Side-chain variants of a minibinder against a transposase domain

The target is a Tc1-like transposase DDE domain-containing protein from Hymenobacter.

Target sequence: MAQDPEDYADKAQRLAALQQVEKAGHIDLYYGDESGFCLTSALPYGWQFPGEQVATQPRHSQRFNVLGFYNATTNDLHTAAREGSLDAAFVIDALDAWAATRTRPTVLVLDNAKIHHAAAFQARLAAWEDQDVYVFYLPAYSPHLNKIETLWRKIKYEWLRPEAYLTFKTLKTAVWHILDRVGQQYTIQFAT

Starting minibinder sequence: LSEYKMTPEQIALAIRIFEDAEAKATKEELKELKTADTMEGRIILLIDKGKMDVKDALKEIFV

Backbone model:
Amino acid sequence: MAQDPEDYADKAQRLAALQQVEKAGHIDLYYGDESGFCLTSALPYGWQFPGEQVATQPRHSQRFNVLGFYNATTNDLHTAAREGSLDAAFVIDALDAWAATRTRPTVLVLDNAKIHHAAAFQARLAAWEDQDVYVFYLPAYSPHLNKIETLWRKIKYEWLRPEAYLTFKTLKTAVWHILDRVGQQYTIQFAT
Amino acid sequence: LSEYKMTPEQIALAIRIFEDAEAKATKEELKELKTADTMEGRIILLIDKGKMDVKDALKEIFV
């Protein structure tokens, strides 16, 4: 699906302005996104025997779904997770809890996923703005502008070890170990 | 959207926010504002000088 180049340029320029206002010390800038973890997404080559692959997928294809709010400047990460799909009510509850922790004006960058535009989600925007929490929507089809996407890639392809994928329980444990230590042992340095 | 210019309402809002902030500024602060190369640079200076609050700055940027 095609981007609108002029909408992209406009939204990218506005995002860059927000990054400068954060650098000046006047706001916090967070990036929000959802990511799922499951055994079949990262099995090593050669471990996918036909019987094993069939036995691990159909009814027991478990997925651990994480919603994150990530500050790329400080490496602060707030998360909420469950094994079921993330609906608008789940995202609203997590955002309510996270918004209550903010101590200065804060901007949350979100993509245009359907749940971020659900009627219940849209109805909450004014209440969050009353708490000095503001939602900024990315241009369509622009995951490269969402810095939490880099965090998901680091977790999935660099920080998780192959041993994490032995069972769903070991995967969840390893994911939580990393998530709890983002901003400590696990950091990303973005270009300034 | 990007091929459309700002609506008259957006233009009026942007002008009003800057006019209100600059009306509180001293001559020295106005001179300093002219050295800023970007809209966000001018916004940051006005916040730093106490002439624009962050909520109005975000309205400018979100527009």

All structures and binding outcomes here are computed predictions, with no experiment behind them.

The first variant carries Phe62→Ile, in the binder's C-terminal loop, where the phenylalanine lies against target Leu18, Val107, Tyr134, Val135 and Phe136. The predicted result is poorer binding than the parent sequence, meaning the best design so far. Ile62 loses Leu18 and Val135, and the binder shifts: its Val54 leaves target Pro105 and its Lys55 forms a salt bridge with target Asp132. In this background the smaller side chain probably fills the hydrophobic patch less well, and Phe62 stays.

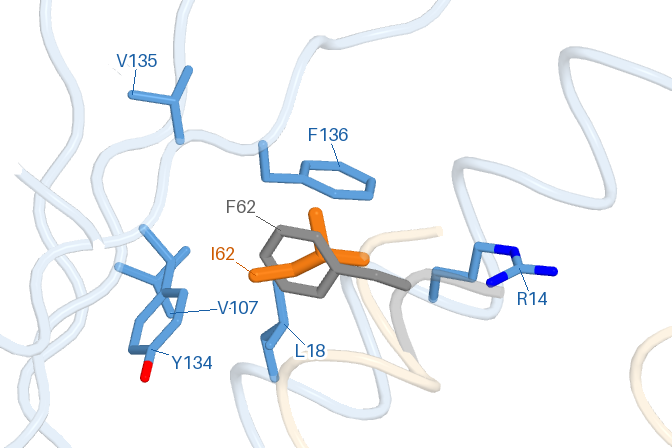
Phe62→Ile beside target Arg14, Leu18, Val107 and Tyr134 to Phe136, with the old side chain gray, the new one orange and target residues blue. In every panel, a dashed line is a polar contact in that particular model; the text goes by what most predictions agree on, which may be fewer bonds.

Glu40→His and Leu58→Arg come together. In the binder's third helix Glu40 touches target Ala17 and Gln20, and in its fourth Leu58 meets target Ile27, Val107 and Tyr134. The pair is predicted to make the binder bind far worse and is dropped. No reliable bound arrangement emerges. Burying arginine's charge among hydrophobic groups is a plausible cause, though the two effects cannot be separated.

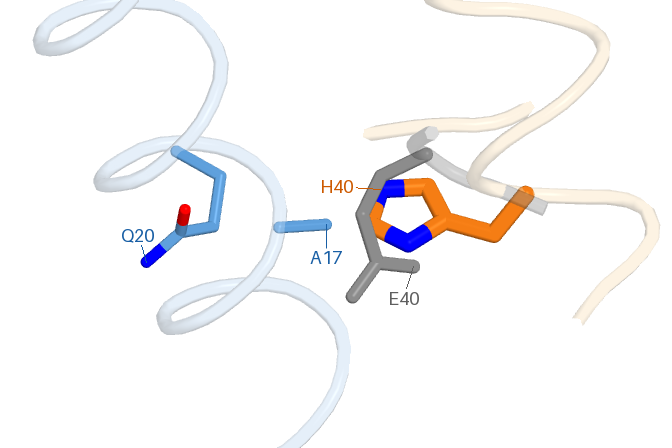
Glu40→His near target Ala17 and Gln20, with the variant laid onto the parent's pose.

Ile44→Glu alters a third-helix residue that rests on target Gln20, Val21 and Ala24. Introducing it is expected to lower binding sharply. The binder cannot be placed with confidence, perhaps because a carboxylate would shed water against a largely nonpolar surface without gaining a countercharge.

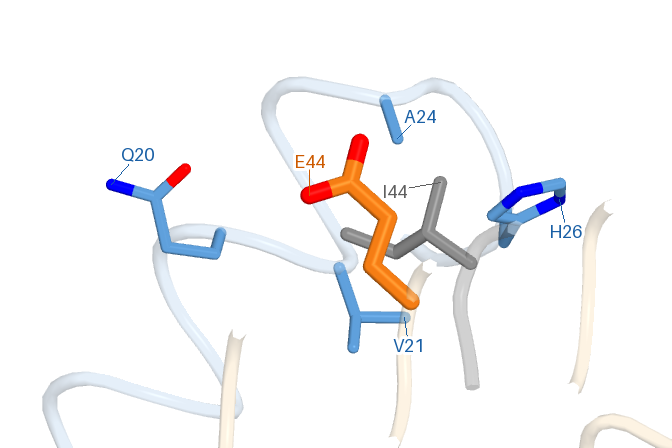
Ile44→Glu beside target Gln20, Val21, Ala24 and His26.

Ile44→Asn puts a neutral amide in place of the same isoleucine, opposite target Gln20, Val21 and Ala24. With it, the binder likely ranks far below the parent sequence in predicted binding. Its position is again uncertain, which suggests that losing hydrophobic contact is costly even without an added charge.

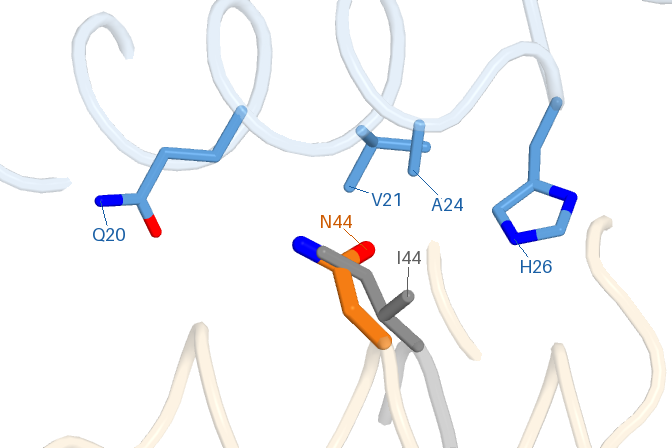
Ile44→Asn beside target Gln20, Val21, Ala24 and His26.

Val63→Glu changes the binder's last residue, whose backbone hydrogen-bonds to target Arg14. After this mutation, the binder shows a loss in predicted affinity, so valine stays. The backbone bond persists, and binder Tyr4 and Lys55 gain contacts with target Ala17 and Tyr134, respectively, so the contacts do not explain the loss. No salt bridge to Arg14 appears: neighboring opposite charges need not pair.

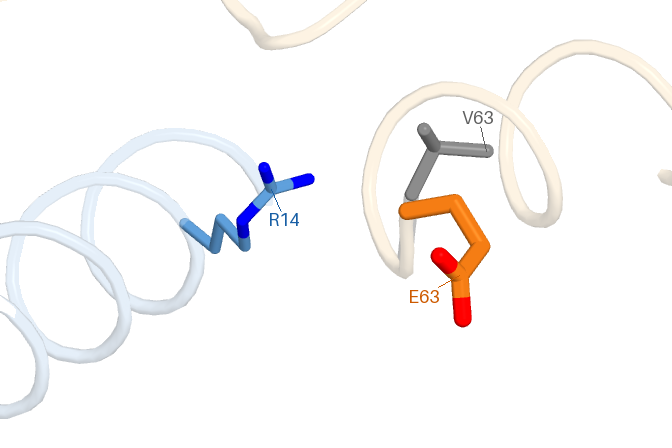
Val63→Glu beside target Arg14.

Phe62→Tyr and Val63→Asp together change the ring lying on target Leu18, Val107 and Tyr134 to Phe136, and the residue bonded to target Arg14. Much weaker binding is computed, and neither is kept. The model finds no dependable pose. A buried hydroxyl, an extra terminal charge or both could be responsible.

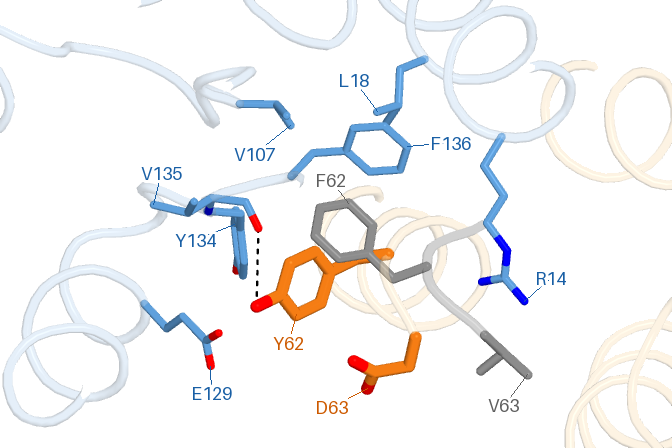
Phe62→Tyr and Val63→Asp among target residues including Arg14, Leu18, Val107, Tyr134 and Phe136.

Ile44→Ala trims the side chain touching target Gln20, Val21 and Ala24 to a methyl group. The prediction comes to far poorer binding, with no well-defined complex. Taken with glutamate and asparagine, alanine suggests that this position needs bulk as well as nonpolar character. Ile44 remains.

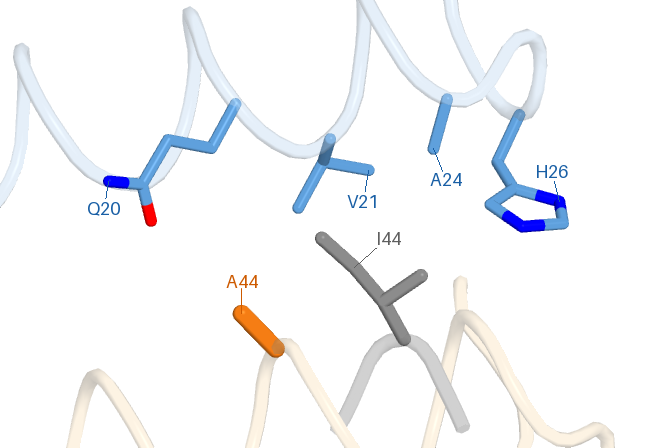
Ile44→Ala beside target Gln20, Val21, Ala24 and His26.

Phe62→Ala removes the ring that spans target Leu18, Val107 and Tyr134 to Phe136. As modelled, this makes the binder bind far worse, and the parent sequence stands. The binding geometry is unresolved, presumably because a methyl group covers much less of the patch than phenylalanine or isoleucine does.

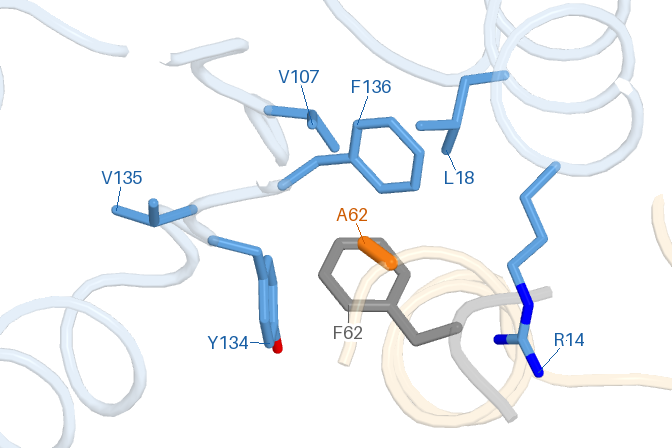
Phe62→Ala beside target Arg14, Leu18, Val107 and Tyr134 to Phe136.

Thr26→Ser takes a methyl group from a binder loop residue with no persistent target contact. Introducing it is predicted to lower binding, so threonine is retained. The pose becomes uncertain, and direct contacts offer no explanation. Threonine's branching may help shape the loop.

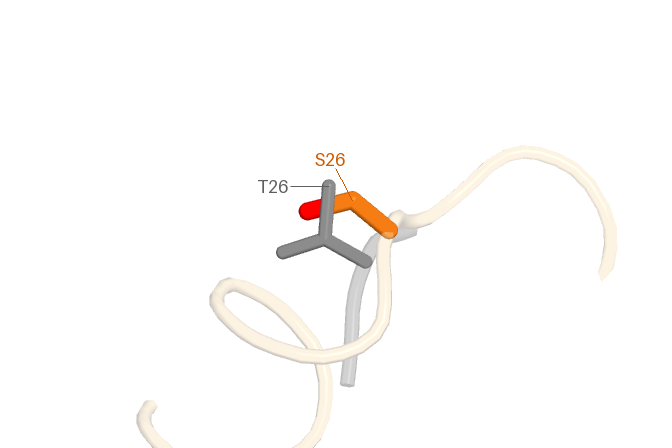
Thr26→Ser, with no target residue near enough to draw.

Tyr4→Phe removes a hydroxyl in the binder's N-terminal loop, where the tyrosine has no consistent target partner. With it, the binder likely ranks above the parent sequence in predicted binding, and the mutation is carried forward. Phe4 settles against target Gln13 and Arg14. Binder Glu3 gains a backbone hydrogen bond with target Gln13, while binder Lys5 gains one with target Asp10 and a salt bridge with target Glu6. The less polar ring seems to seat the whole segment along the target helix.

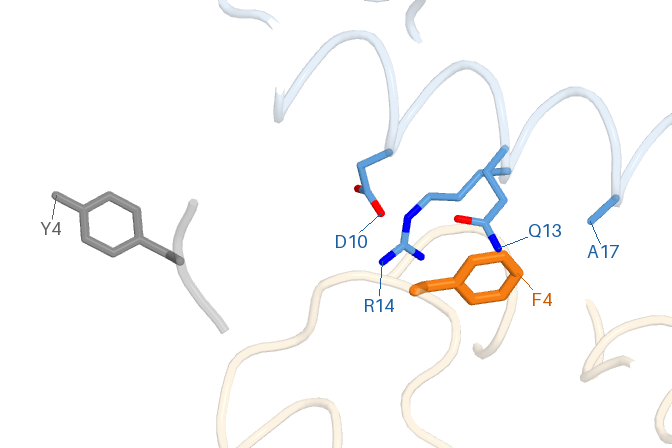
Tyr4→Phe near target Asp10, Gln13, Arg14 and Ala17, with the old binder laid onto the new pose.

Val63→Pro replaces a terminal valine that now only grazes target Arg14. After the mutation, the binder shows a gain in predicted affinity and becomes the parent sequence. Pro63 rests against target Arg14 and Phe136, although binder Leu58 loses target Ile27. Proline's ring probably stiffens the terminus while offering a compact nonpolar surface.

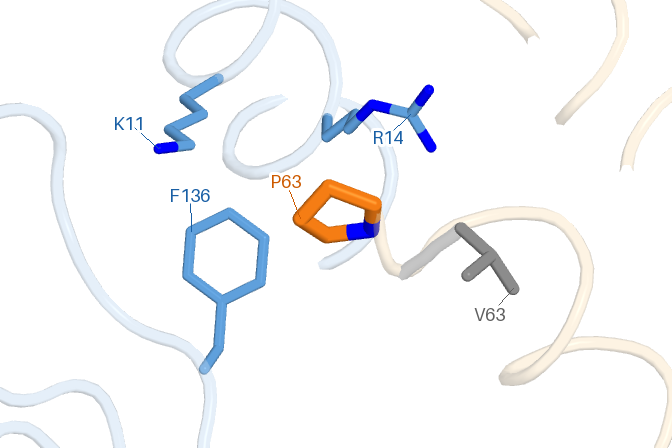
Val63→Pro beside target Lys11, Arg14 and Phe136.

Glu3→Leu changes an N-terminal loop residue that hydrogen-bonds to target Gln13. Computed binding is essentially unaltered, and Glu3 stays. Leu3 only brushes Gln13; binder Phe4 reaches target Ala17, while binder Lys5 loses its packing against target Asp10. These changes may roughly cancel.

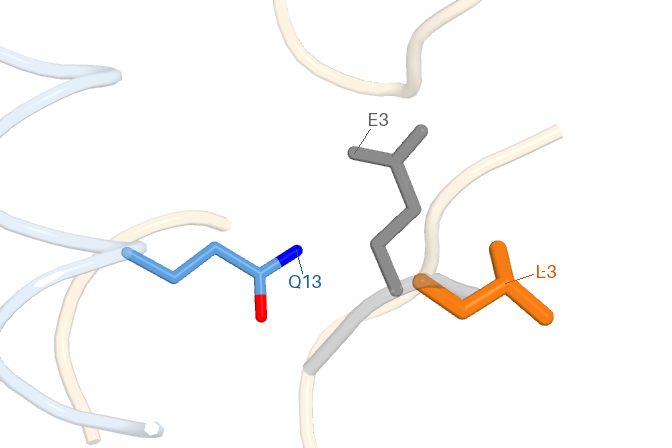
Glu3→Leu beside target Gln13.

Val54→Leu lengthens a fourth-helix side chain that sits against target Pro105. The predicted result is much poorer binding, and valine is kept. No trustworthy pose remains. The space may be too tight for leucine, a reminder that a chemically conservative mutation still changes shape.

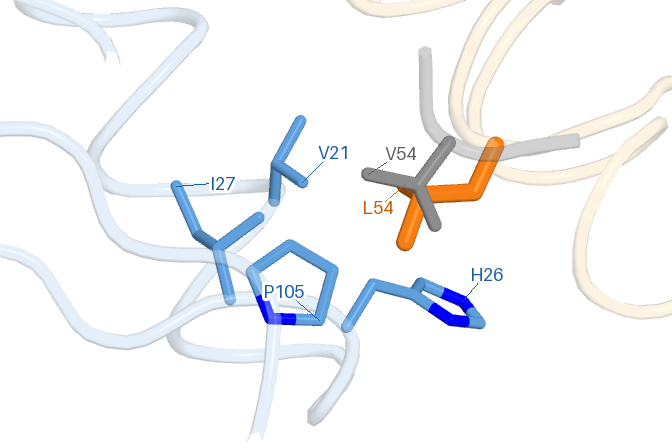
Val54→Leu beside target Val21, His26, Ile27 and Pro105.

Glu60→Ile replaces a fourth-helix residue in marginal contact with target Arg14. In the model this makes the binder bind better, and it joins the parent sequence. Ile60 is just as peripheral, and binder Ile61 loses target Ala17, so the contacts leave the gain unexplained. An effect within the binder is possible.

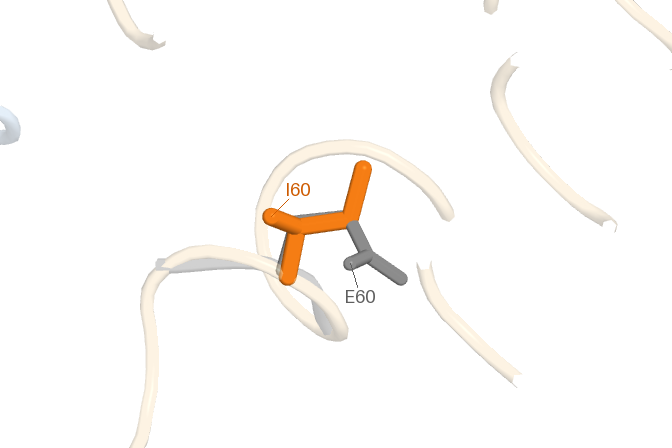
Glu60→Ile, with no target residue near enough to draw.

Phe4→Gly deletes the ring lying on target Gln13 and Arg14. Introducing it is expected to lower binding, so Phe4 is retained. Gly4 makes no lasting contact and binder Lys5 loses its backbone bond with target Asp10, though binder Leu1 reaches Arg14. As with tyrosine, the segment apparently lacks a well-seated anchor.

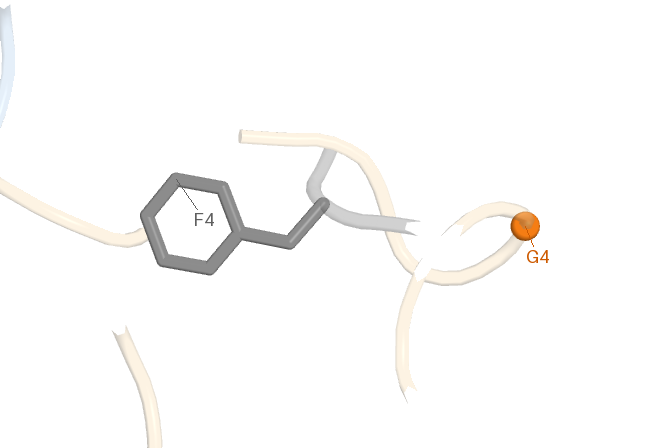
Phe4→Gly, with the old binder laid onto the new pose and no target residue near enough to draw.

Glu40→Thr and Phe62→Ile are combined. Glu40 now touches target Ala17, while Phe62 covers target Leu18, Val107 and Tyr134 to Phe136 and has a backbone bond to Arg14. With both mutations, the binder likely ranks above the parent sequence in predicted binding, and both are kept. Thr40 meets Ala17 and Gln20, and Ile62 retains Val107, Tyr134 and Phe136. Binder Phe4 gains target Ala17, binder Lys55 hydrogen-bonds to target Tyr134, and binder Leu58 regains target Ile27. Since Ile62 alone is unfavorable in the starting sequence, Thr40 or the intervening mutations may accommodate or outweigh it. Neither member of the pair can be credited separately.

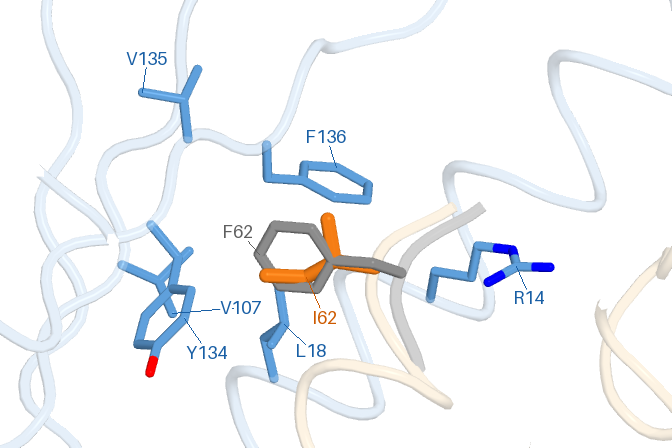
Phe62→Ile in the paired variant, beside target Arg14, Leu18, Val107 and Tyr134 to Phe136.

Pro8→Lys and Ile47→Leu change a first-helix residue without stable target contact and a third-helix residue lying against target His26. Afterward, predicted affinity is about level with the parent sequence, and neither is adopted. Lys8 finds no steady partner and Leu47 still meets His26, suggesting that this contact accepts either aliphatic shape.

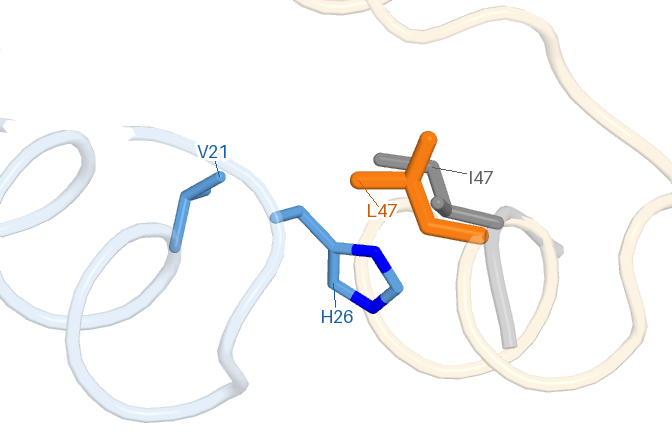
Ile47→Leu beside target Val21 and His26.

The best design of the series carries Tyr4→Phe, Glu40→Thr, Glu60→Ile, Phe62→Ile and Val63→Pro. It ranks far above the start in predicted binding, with a confidently modelled interface.

Final sequence: LSEFKMTPEQIALAIRIFEDAEAKATKEELKELKTADTMTGRIILLIDKGKMDVKDALKIIIP

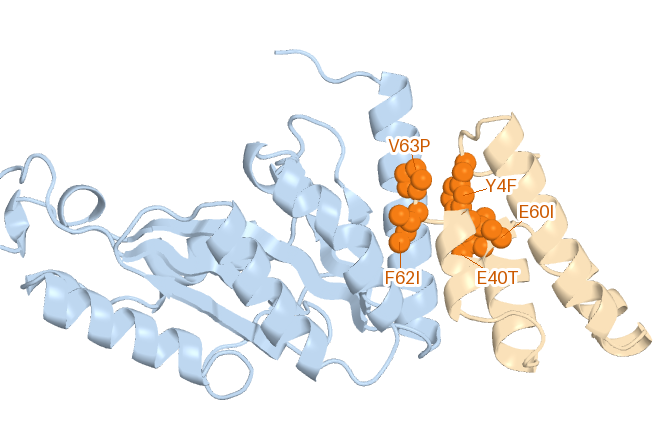
The final complex, with the target pale blue, the binder pale orange and side chains that differ from the start as orange spheres.

Against this target, the predictions favor closely fitted hydrophobic side chains. Binder Ile44 supplies bulk against target Gln20 and Val21, and compact Val54 fits target Pro105. Binder Leu58, Ile61 and Ile62 cover the surface formed by target Leu18, Ile27, Val107, Tyr134 and Phe136. Position 62 appears to need a substantial nonpolar group, either phenylalanine or, in the later background with Thr40, isoleucine. Binder Phe4 and Pro63 bring nonpolar rings to target Arg14, and Ile60 is favored despite little direct contact. Polar links complete the interface, from binder Lys5 to target Glu6 and Asp10, binder Asp48 to target His26, and binder Lys55 to target Glu129 and Tyr134.

The predictions disfavor small or polar residues at binder position 44, leucine at 54, alanine at 62, glutamate at 63, glycine or tyrosine at 4, and serine at 26. They also disfavor His40 with Arg58 and Tyr62 with Asp63, though these are judged only as pairs.